The target is a winged helix-turn-helix transcriptional regulator from Eubacteriales, a member of a well-known family of DNA-binding folds. The binder is an 84-residue minibinder.

Target sequence: MNSYNATLPVLKALCDETRLCILRLLSGGEKNGCEIHRAFCCTQPTISYHMKLLVDSGLVLCRREGCAAQYSLNTELWPSVEQLLDVLCTRTEATKEDQHE
Starting design: GLSRKEALKEYKEIARESRYRIKNGENPAKAFNAAFDERPELFDDDFMDENALAGEAAIAFDKKPKMSKKEAIEIVDEFEKALN

The two are predicted to dock like this:
């Protein structure tokens, strides 16, 4: 499989203004679901939808603490996303892409 | 907190209440969200998958503010169907 299969879910998760704002909120540290919900004017189900997409993509890590979940950024993921975007944005001519990652 | 069986029952009640309110002329997003808000016991990360399905429905209502009753009920039906 090409490298896009591993990155595409991440890019899809980034393609939403609310999810980008959530990621920015988490850049300030780990937060629970209540703290995230309080920061936005969204209903609880809508926040849950966004959080599930972020967790499923790998952008956000979820750690269970009793009946509450703690959410944090997956900082180990960012270099691969940044590298992909850099390749796509800085060169329009043939950069060899890994089609079989 | 709620067992998974008890939670499933509550989600089905949300669907039933939402369809009733929509058929009676309430705004679909308002009806659906109000039914959910009356059940804060569902605000538990153990039910993240189910709550995300509800969030998907809520977003769909917001995408088309002048949605017909038939279209709105279809969204509620898809939500309930996806619970299984």
């Amino acid at each position: 499989m090409n490298s896009y299969n591993a990155t595409l879910p991440v890019l899809k998760a980034l393609c939403d203004e609310t999810r980008l704002c959530i990621l920015r909120l988490l850049s300030g540290g780990e937060k629970n679901g209540c703290e995230i919900h309080r920061a936005f004017c969204c209903t609880q189900p809508t926040i849950s939808y966004h959080m599930k997409l972020l967790v499923d993509s790998g952008l956000v890590l979820c750690r269970r603490e009793g009946c509450a979940a703690q959410y944090s950024l997956n900082t180990e993921l960012w270099p691969s996303v940044e590298q992909l975007l850099d390749v796509l944005c800085t060169r329009t001519e043939a950069t060899k892409e890994d089609q079989h990652e | 907190g709620l067992s998974r069986k008890e939670a499933l029952k509550e989600y089905k009640e949300i669907a039933r209440e939402s369809r009733y309110r929509i058929k009676n002329g309430e705004n679909p997003a308002k009806a659906f969200n109000a039914a959910f808000d009356e059940r804060p016991e569902l605000f538990d990360d153990d039910f993240m998958d189910e709550n995300a399905l509800a969030g998907e429905a809520a977003i769909a209502f917001d995408k088309k503010p002048k949605m017909s009753k038939k279209e709105a009920i279809e969204i509620v039906d898809e939500f309930e169907k996806a619970l299984n």

The binder sits against a target helical stretch running from Gln44 to Lys52 and a strand region from Arg64 to Tyr71. Its helix 2 brings Asn33 to the target's Thr43 and Phe36 to Pro45. In the loop that follows, Phe43 packs on Gln44, Asp45 hydrogen-bonds to Tyr71 and to the backbone of Ala69, and Asp46 forms a salt bridge with Arg64. Helix 3 supplies the rest: Met48, Asp49, Ala52, Ala54, Glu56 and Ile59 line up along the target's helical stretch.

Structures and binding effects alike are computed, the latter from a model's scoring of its own predicted interfaces; nothing here is measured. Each round alters the best design so far, and its changes are kept only if the result ranks higher.

### Round 1: positions 43, 48 and 56

Three changes arrive together: methionine in place of Phe43, leucine in place of Met48, and lysine in place of Glu56. Phe43 packs on the target's Gln44, Met48 on Met51, Lys52 and Tyr71, and Glu56 on Tyr49.

The design ranks higher, and all three changes are kept. Met43 still packs on Gln44 and Lys56 on Tyr49, while Leu48 now meets Ser48 and Lys52. Binder Asp49 also packs on Lys52, and Asp45 on Tyr71. Which change matters most cannot be told from the trio.

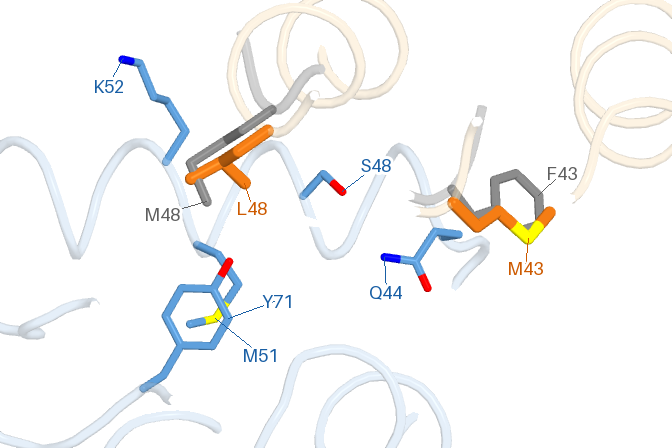
Leucine in place of Met48 and methionine in place of Phe43, old side chains gray and new ones orange, with target residues Gln44, Ser48, Met51, Lys52 and Tyr71 in blue. The close-ups each come from a single predicted structure, whose polar contacts are dashed; some don't hold up in repeat predictions, and the text doesn't count them.

### Round 2: positions 11, 45 and 78

The changes are leucine in place of Tyr11, glutamate in place of Asp45, and glutamine in place of Glu78. Only Asp45 has steady target contacts: it packs on Ala69 and Tyr71 and hydrogen-bonds to Tyr71.

Predicted binding is weaker, so the changes are dropped. Glu45 still packs on both residues, but its hydrogen bond now goes to the backbone of Gly33 instead of Tyr71. The extra length of glutamate may cost the loop its earlier fit, though the other two changes could contribute.

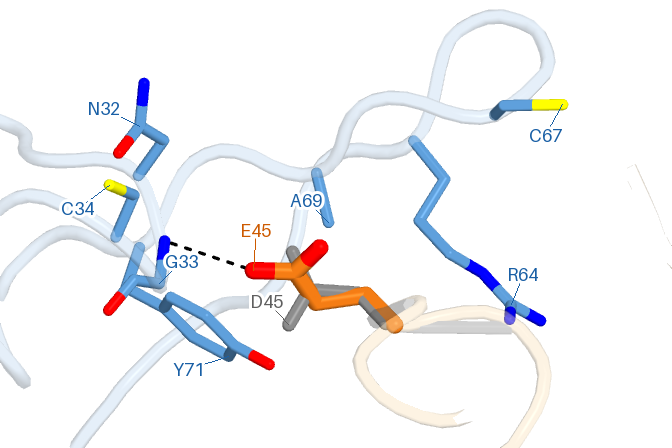
Glutamate in place of Asp45, with target residues Asn32, Gly33, Cys34, Arg64, Cys67, Ala69 and Tyr71.

### Round 3: positions 45 and 48

Glutamate in place of Asp45 returns, now with arginine in place of Leu48, which packs on the target's Ser48 and Lys52.

This pair ranks lower and is not kept. Glu45 only grazes Gly33, Ala69 and Tyr71, and Arg48 only grazes Ser48 and Tyr71. Asp49 loses its packing on Lys52, although Met43 gains Pro45. Placing a positive arginine near the target's Lys52 probably invites repulsion.

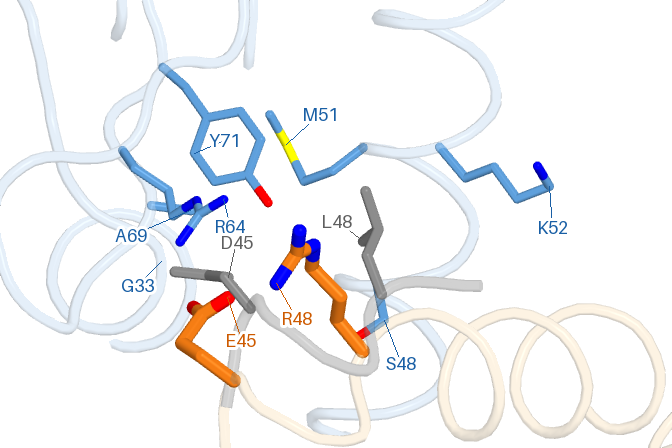
Glutamate in place of Asp45 and arginine in place of Leu48, with target residues Gly33, Ser48, Met51, Lys52, Arg64, Ala69 and Tyr71.

### Round 4: positions 51, 55 and 59

Helix 3 takes three changes: glutamine in place of Asn51, leucine in place of Gly55, and threonine in place of Ile59. Asn51 lightly touches Pro45 and Ser48, Gly55 sits close to Pro45, Thr46 and Tyr49, and Ile59 packs on Thr46 and Tyr49.

The result ranks far lower. The model no longer places the binder with confidence, so there are no new contacts to read, and the trio hides which change is to blame.

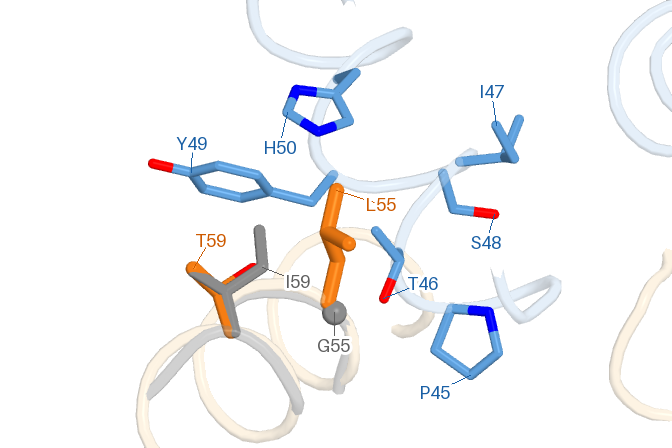
Leucine in place of Gly55 and threonine in place of Ile59, laid onto the earlier design's pose, with target residues Pro45, Thr46, Ile47, Ser48, Tyr49 and His50.

### Round 5: position 51

Glutamine in place of Asn51 is now tried alone. Asn51 makes only light contact with the target's Pro45 and Ser48.

The change ranks higher and joins the best design so far. Gln51 hydrogen-bonds to Ser48, probably helped by its longer polar side chain. The loop shifts too: Met43 adds Pro45, while Asp45 gives up Tyr71, packs on Ala68 and gains a hydrogen bond from its backbone to Arg64.

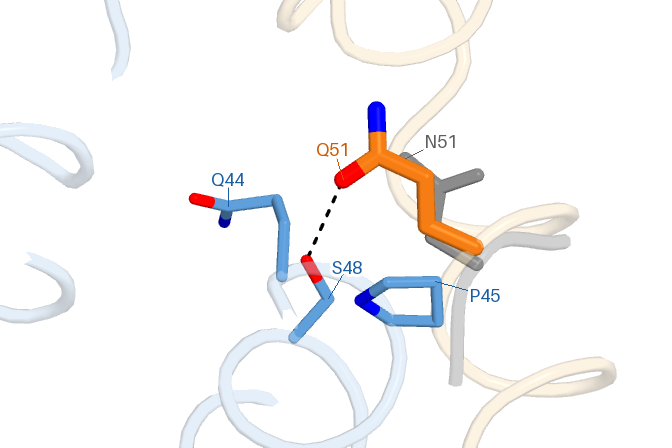
Glutamine in place of Asn51, with target residues Gln44, Pro45 and Ser48.

### Round 6: positions 46 and 52

Leucine in place of Asp46 comes with aspartate in place of Ala52. Asp46 holds the salt bridge with the target's Arg64; Ala52 packs on Lys52.

Predicted binding is far weaker, and the pose is lost. Leucine cannot form a salt bridge, a likely cost, but the new aspartate may share the blame even though it faces a lysine.

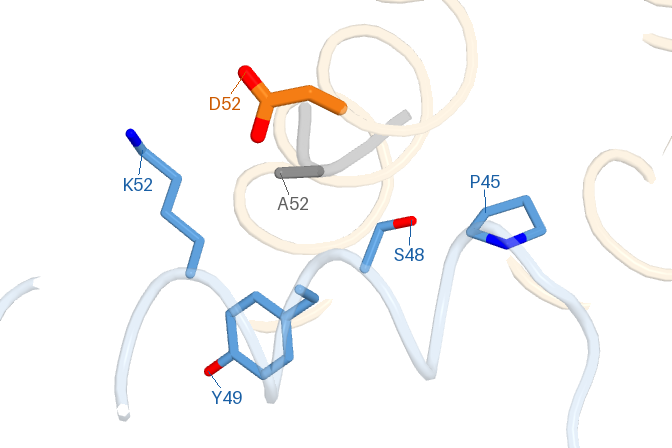
Aspartate in place of Ala52, with target residues Pro45, Ser48, Tyr49 and Lys52.

### Round 7: position 59

The single change is leucine in place of Ile59, which packs on the target's Thr46 and Tyr49.

The rank is essentially unchanged, so isoleucine stays. Leu59 packs on the same two residues, as might be expected of a greasy side chain of equal size.

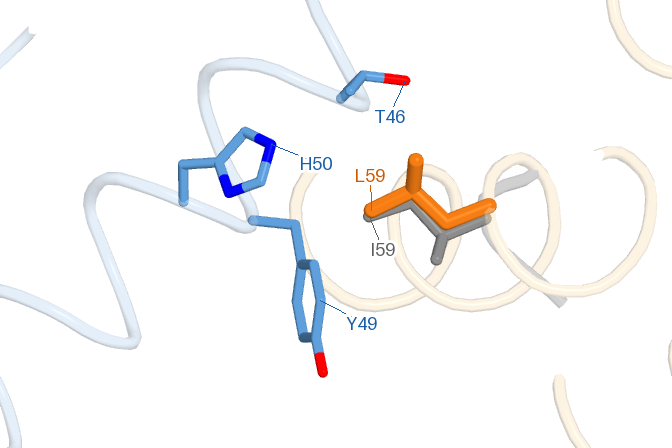
Leucine in place of Ile59, with target residues Thr46, Tyr49 and His50.

### Round 8: positions 45 and 52

Glutamate in place of Asp45 is paired with leucine in place of Ala52. Asp45 now hydrogen-bonds through its backbone to Arg64 and through its side chain to the backbone of Ala69, and packs on Ala68. Ala52 packs on Lys52.

The pair ranks far lower, without a trustworthy pose. Both new side chains are larger than the old, so crowding is possible at either position.

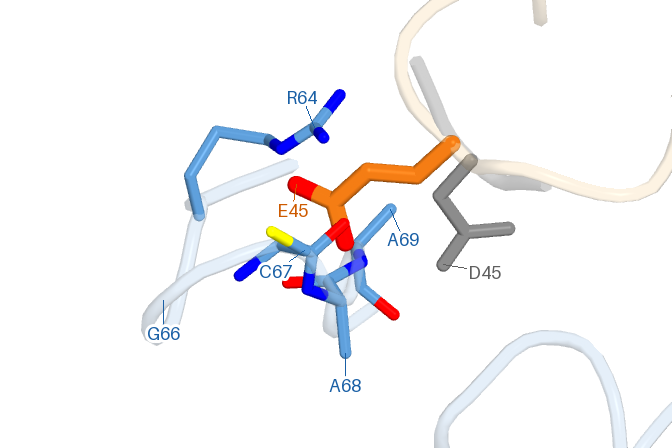
Glutamate in place of Asp45, laid onto the earlier design's pose, with target residues Arg64, Gly66, Cys67, Ala68 and Ala69.

### Round 9: positions 51 and 52

Glutamate replaces Gln51, and lysine stands in place of Ala52. Gln51 hydrogen-bonds to the target's Ser48, and Ala52 packs on Lys52.

Again the design falls far down the ranking and the pose dissolves. A lysine facing the target's own Lys52 should be repelled, but the glutamate next to it could be just as harmful.

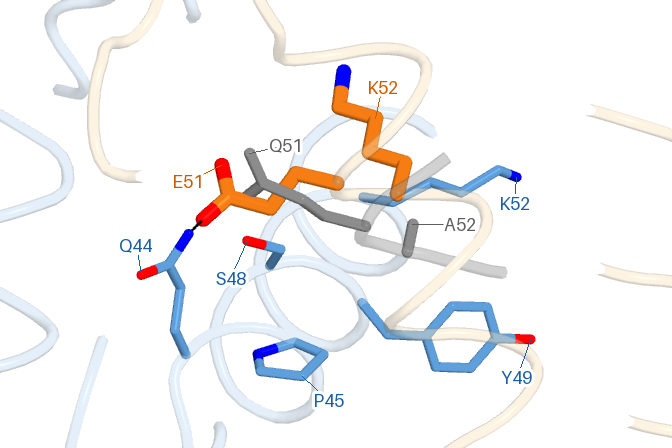
Lysine in place of Ala52 and glutamate in place of Gln51, with target residues Gln44, Pro45, Ser48, Tyr49 and Lys52.

### Round 10: positions 33, 51 and 56

The changes are arginine in place of Asn33, isoleucine in place of Gln51, and valine in place of Lys56. Asn33 grazes the target's Thr43, Gln51 hydrogen-bonds to Ser48, and Lys56 packs on Tyr49.

Predicted binding is far weaker, with no reliable placement. Isoleucine's side chain cannot hydrogen-bond to Ser48, which is one plausible loss among three changes.

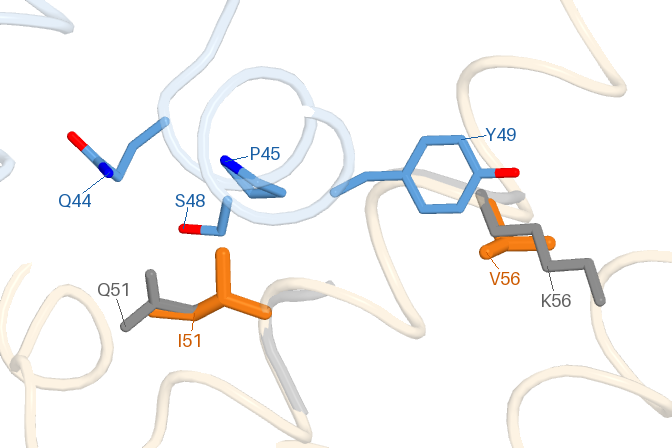
Isoleucine in place of Gln51 and valine in place of Lys56, laid onto the earlier design's pose, with target residues Gln44, Pro45, Ser48 and Tyr49.

### Round 11: positions 45 and 58

Tryptophan in place of Asp45 is combined with leucine in place of Ala58. Asp45 has its contacts with Arg64, Ala68 and Ala69; Ala58 only brushes Thr46.

The design ranks lower, though its pose survives. Trp45 packs on Gly33, Cys34 and Gln44 instead, and Leu58 lightly touches Thr43, Pro45 and Thr46. The backbone of Met43 gains a hydrogen bond to Gln44. Tryptophan's bulk seems a poor exchange for aspartate's polar contacts, but the pair leaves Leu58 unjudged.

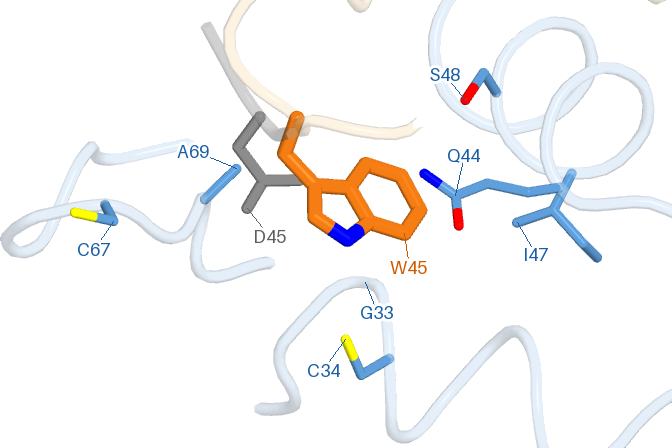
Tryptophan in place of Asp45, with target residues Gly33, Cys34, Gln44, Ile47, Ser48, Cys67 and Ala69.

### Round 12: position 51

Aspartate in place of Gln51 is tested alone, against the hydrogen bond to the target's Ser48.

It ranks far lower. Asp51 packs on Ser48 and hydrogen-bonds to Gln44, and Leu48 regains Ser48, but Met43 loses Pro45 and the backbone of Asp45 loses Arg64. Those losses hardly seem to account for so large a drop; a negative charge may simply be unwelcome here.

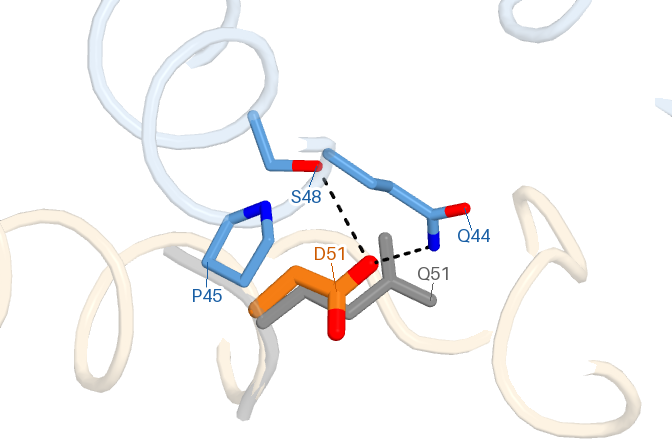
Aspartate in place of Gln51, with target residues Gln44, Pro45 and Ser48.

### Round 13: position 45

Asparagine in place of Asp45 keeps nearly the same size and removes the charge. Asp45 contacts Arg64, Ala68 and the backbone of Ala69.

Even so, predicted binding is far weaker, and no dependable pose remains. Since size hardly changes, the lost negative charge, close to the target's Arg64, is the likeliest reason.

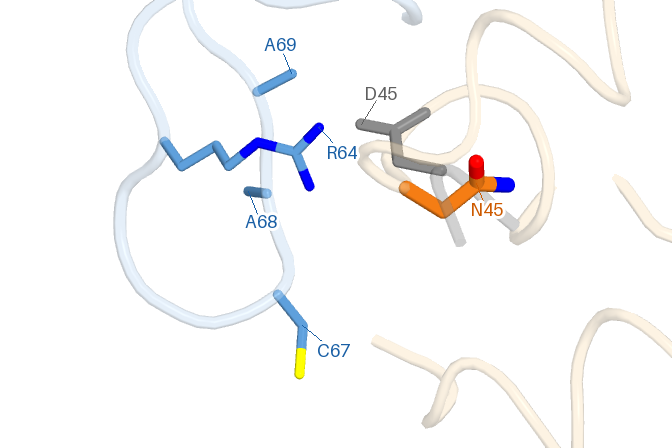
Asparagine in place of Asp45, with target residues Arg64, Cys67, Ala68 and Ala69.

### Round 14: position 55

Leucine in place of Gly55 now stands alone. The glycine lies lightly against the target's Pro45, Thr46 and Tyr49.

The design ranks far lower and loses its confident placement. With the target so close, there is probably no room for a larger side chain.

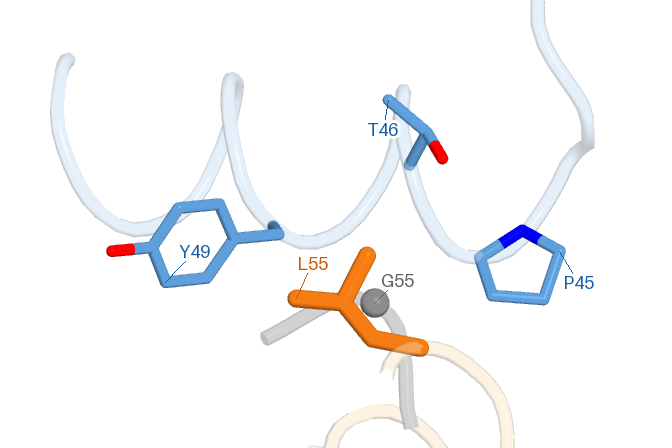
Leucine in place of Gly55, with target residues Pro45, Thr46 and Tyr49.

### Round 15: position 56

The change is isoleucine in place of Lys56, which packs on the target's Tyr49.

The ranking drops far, yet Ile56 still packs on Tyr49, so the contacts don't explain the result. Losing lysine's positive charge is one possible cause.

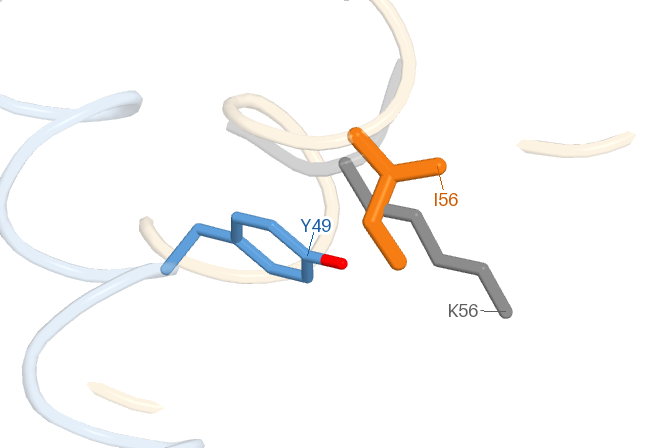
Isoleucine in place of Lys56, with target residue Tyr49.

### Round 16: positions 43, 51 and 54

Phenylalanine in place of Met43, aspartate in place of Gln51, and phenylalanine in place of Ala54 are made together. Met43 packs on the target's Gln44 and Pro45, Gln51 hydrogen-bonds to Ser48, and Ala54 packs on Pro45.

This trio ranks far lower. Phe43 merely grazes Gln44, Asp51 hydrogen-bonds to Gln44, and Phe54 keeps Pro45. Asp45 loses its contacts with Arg64, Ala68 and Ala69. Aspartate at 51 already ranked far lower alone, so the phenylalanines cannot be judged separately.

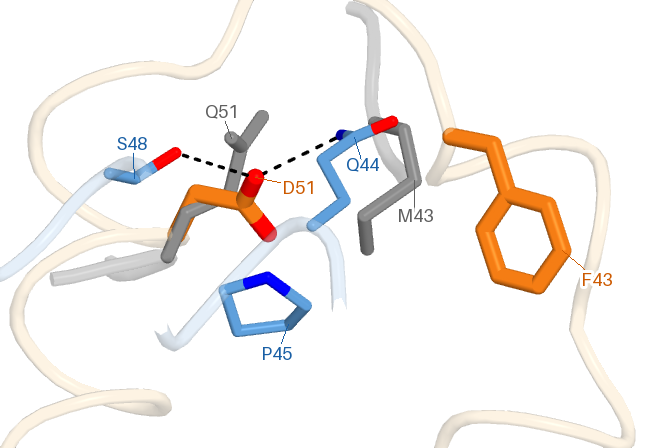
Aspartate in place of Gln51 and phenylalanine in place of Met43, with target residues Gln44, Pro45 and Ser48.

### Round 17: positions 46, 51 and 54

The changes are leucine in place of Asp46, histidine in place of Gln51, and proline in place of Ala54. At stake are the salt bridge with the target's Arg64, the hydrogen bond to Ser48 and the packing on Pro45.

Far weaker binding is predicted, with no settled pose. Proline tends to disrupt helices, and leucine cannot replace the salt bridge; either could contribute.

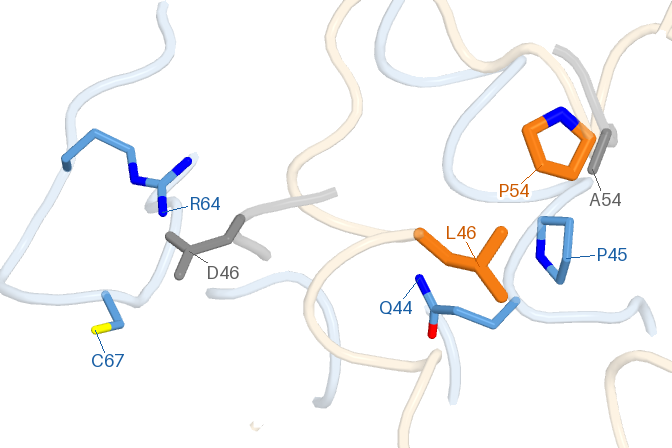
Leucine in place of Asp46 and proline in place of Ala54, laid onto the earlier design's pose, with target residues Gln44, Pro45, Arg64 and Cys67.

### Round 18: positions 58 and 59

Leucine in place of Ala58 returns, this time with valine in place of Ile59. Ala58 barely reaches the target's Thr46, while Ile59 packs on Thr46 and Tyr49.

The pair ranks higher and is carried forward. Leu58 packs on Pro45; Val59 keeps Tyr49 but gives up Thr46. Added greasy surface at 58 may outweigh the trimming at 59, though neither change is isolated.

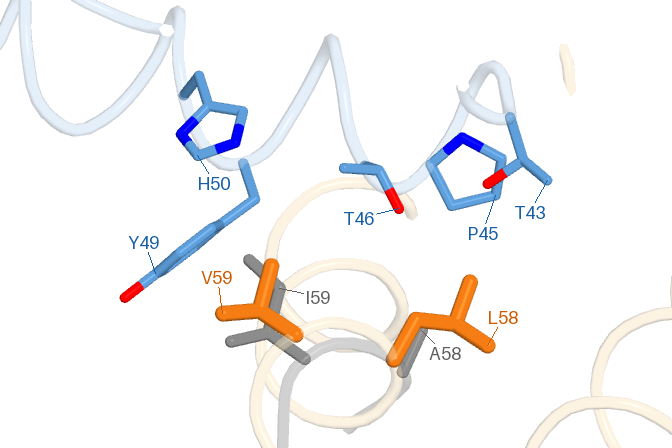
Valine in place of Ile59 and leucine in place of Ala58, with target residues Thr43, Pro45, Thr46, Tyr49 and His50.

### Round 19: position 56

Isoleucine in place of Lys56 is repeated in the updated design, where the lysine still packs on the target's Tyr49.

As before, it ranks far lower while Ile56 keeps its packing on Tyr49. The contacts again give no explanation, but the preference for lysine over isoleucine holds in both backgrounds.

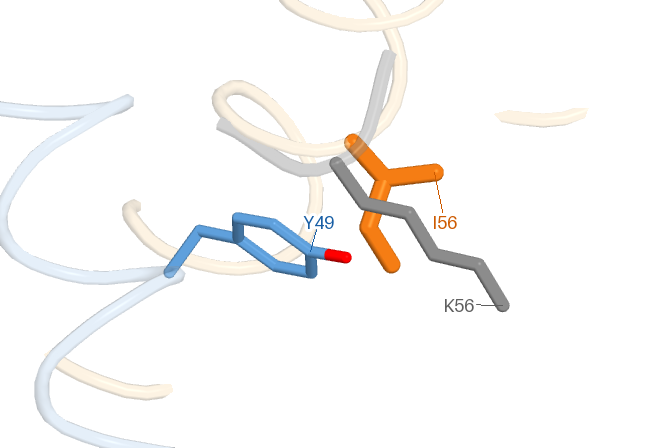
Isoleucine in place of Lys56, in the updated design, with target residue Tyr49.

### What this target wants

The best design overall is the one from round 18, and it ranks far higher than the starting design.

Final design: GLSRKEALKEYKEIARESRYRIKNGENPAKAFNAAFDERPELMDDDFLDEQALAGKALVAFDKKPKMSKKEAIEIVDEFEKALN

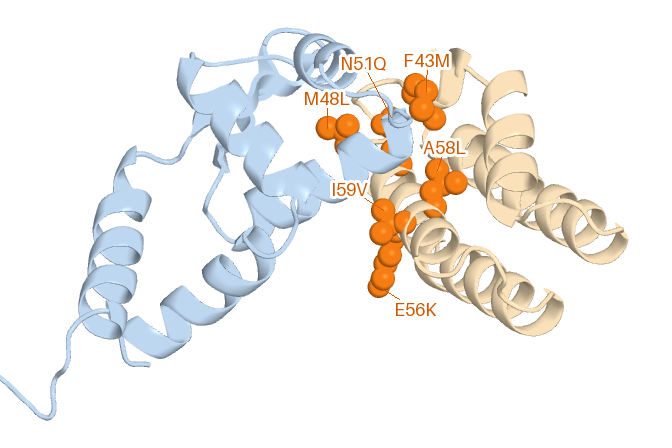
The whole final complex, target pale blue and binder pale orange, with the side chains that differ from the start as orange spheres.

The predictions favor a polar, acidic loop against the target's strand region. Aspartate at 45 is the clearest need: asparagine alone ranks far lower, and glutamate or tryptophan ranks lower in every combination tried. Asp46 pairs with Arg64 and is best kept, though leucine there was only tested alongside other changes. Methionine at 43 serves Gln44 and Pro45.

On helix 3, position 51 favors a neutral polar side chain long enough to reach Ser48. Glutamine beats asparagine, and aspartate is strongly disfavored. Position 55 should stay glycine, since leucine alone is far worse. Lysine suits position 56 beside Tyr49, where isoleucine fails twice. Small alanines at 52 and 54 look safest, but their replacements never came alone.

Toward the end of the helix, modest greasy side chains fit: leucine at 58 with valine at 59 is the favored pair, and isoleucine and leucine at 59 rank alike. Above all, the predictions advise against bulk at 55, lost charge at 45 and added negative charge at 51.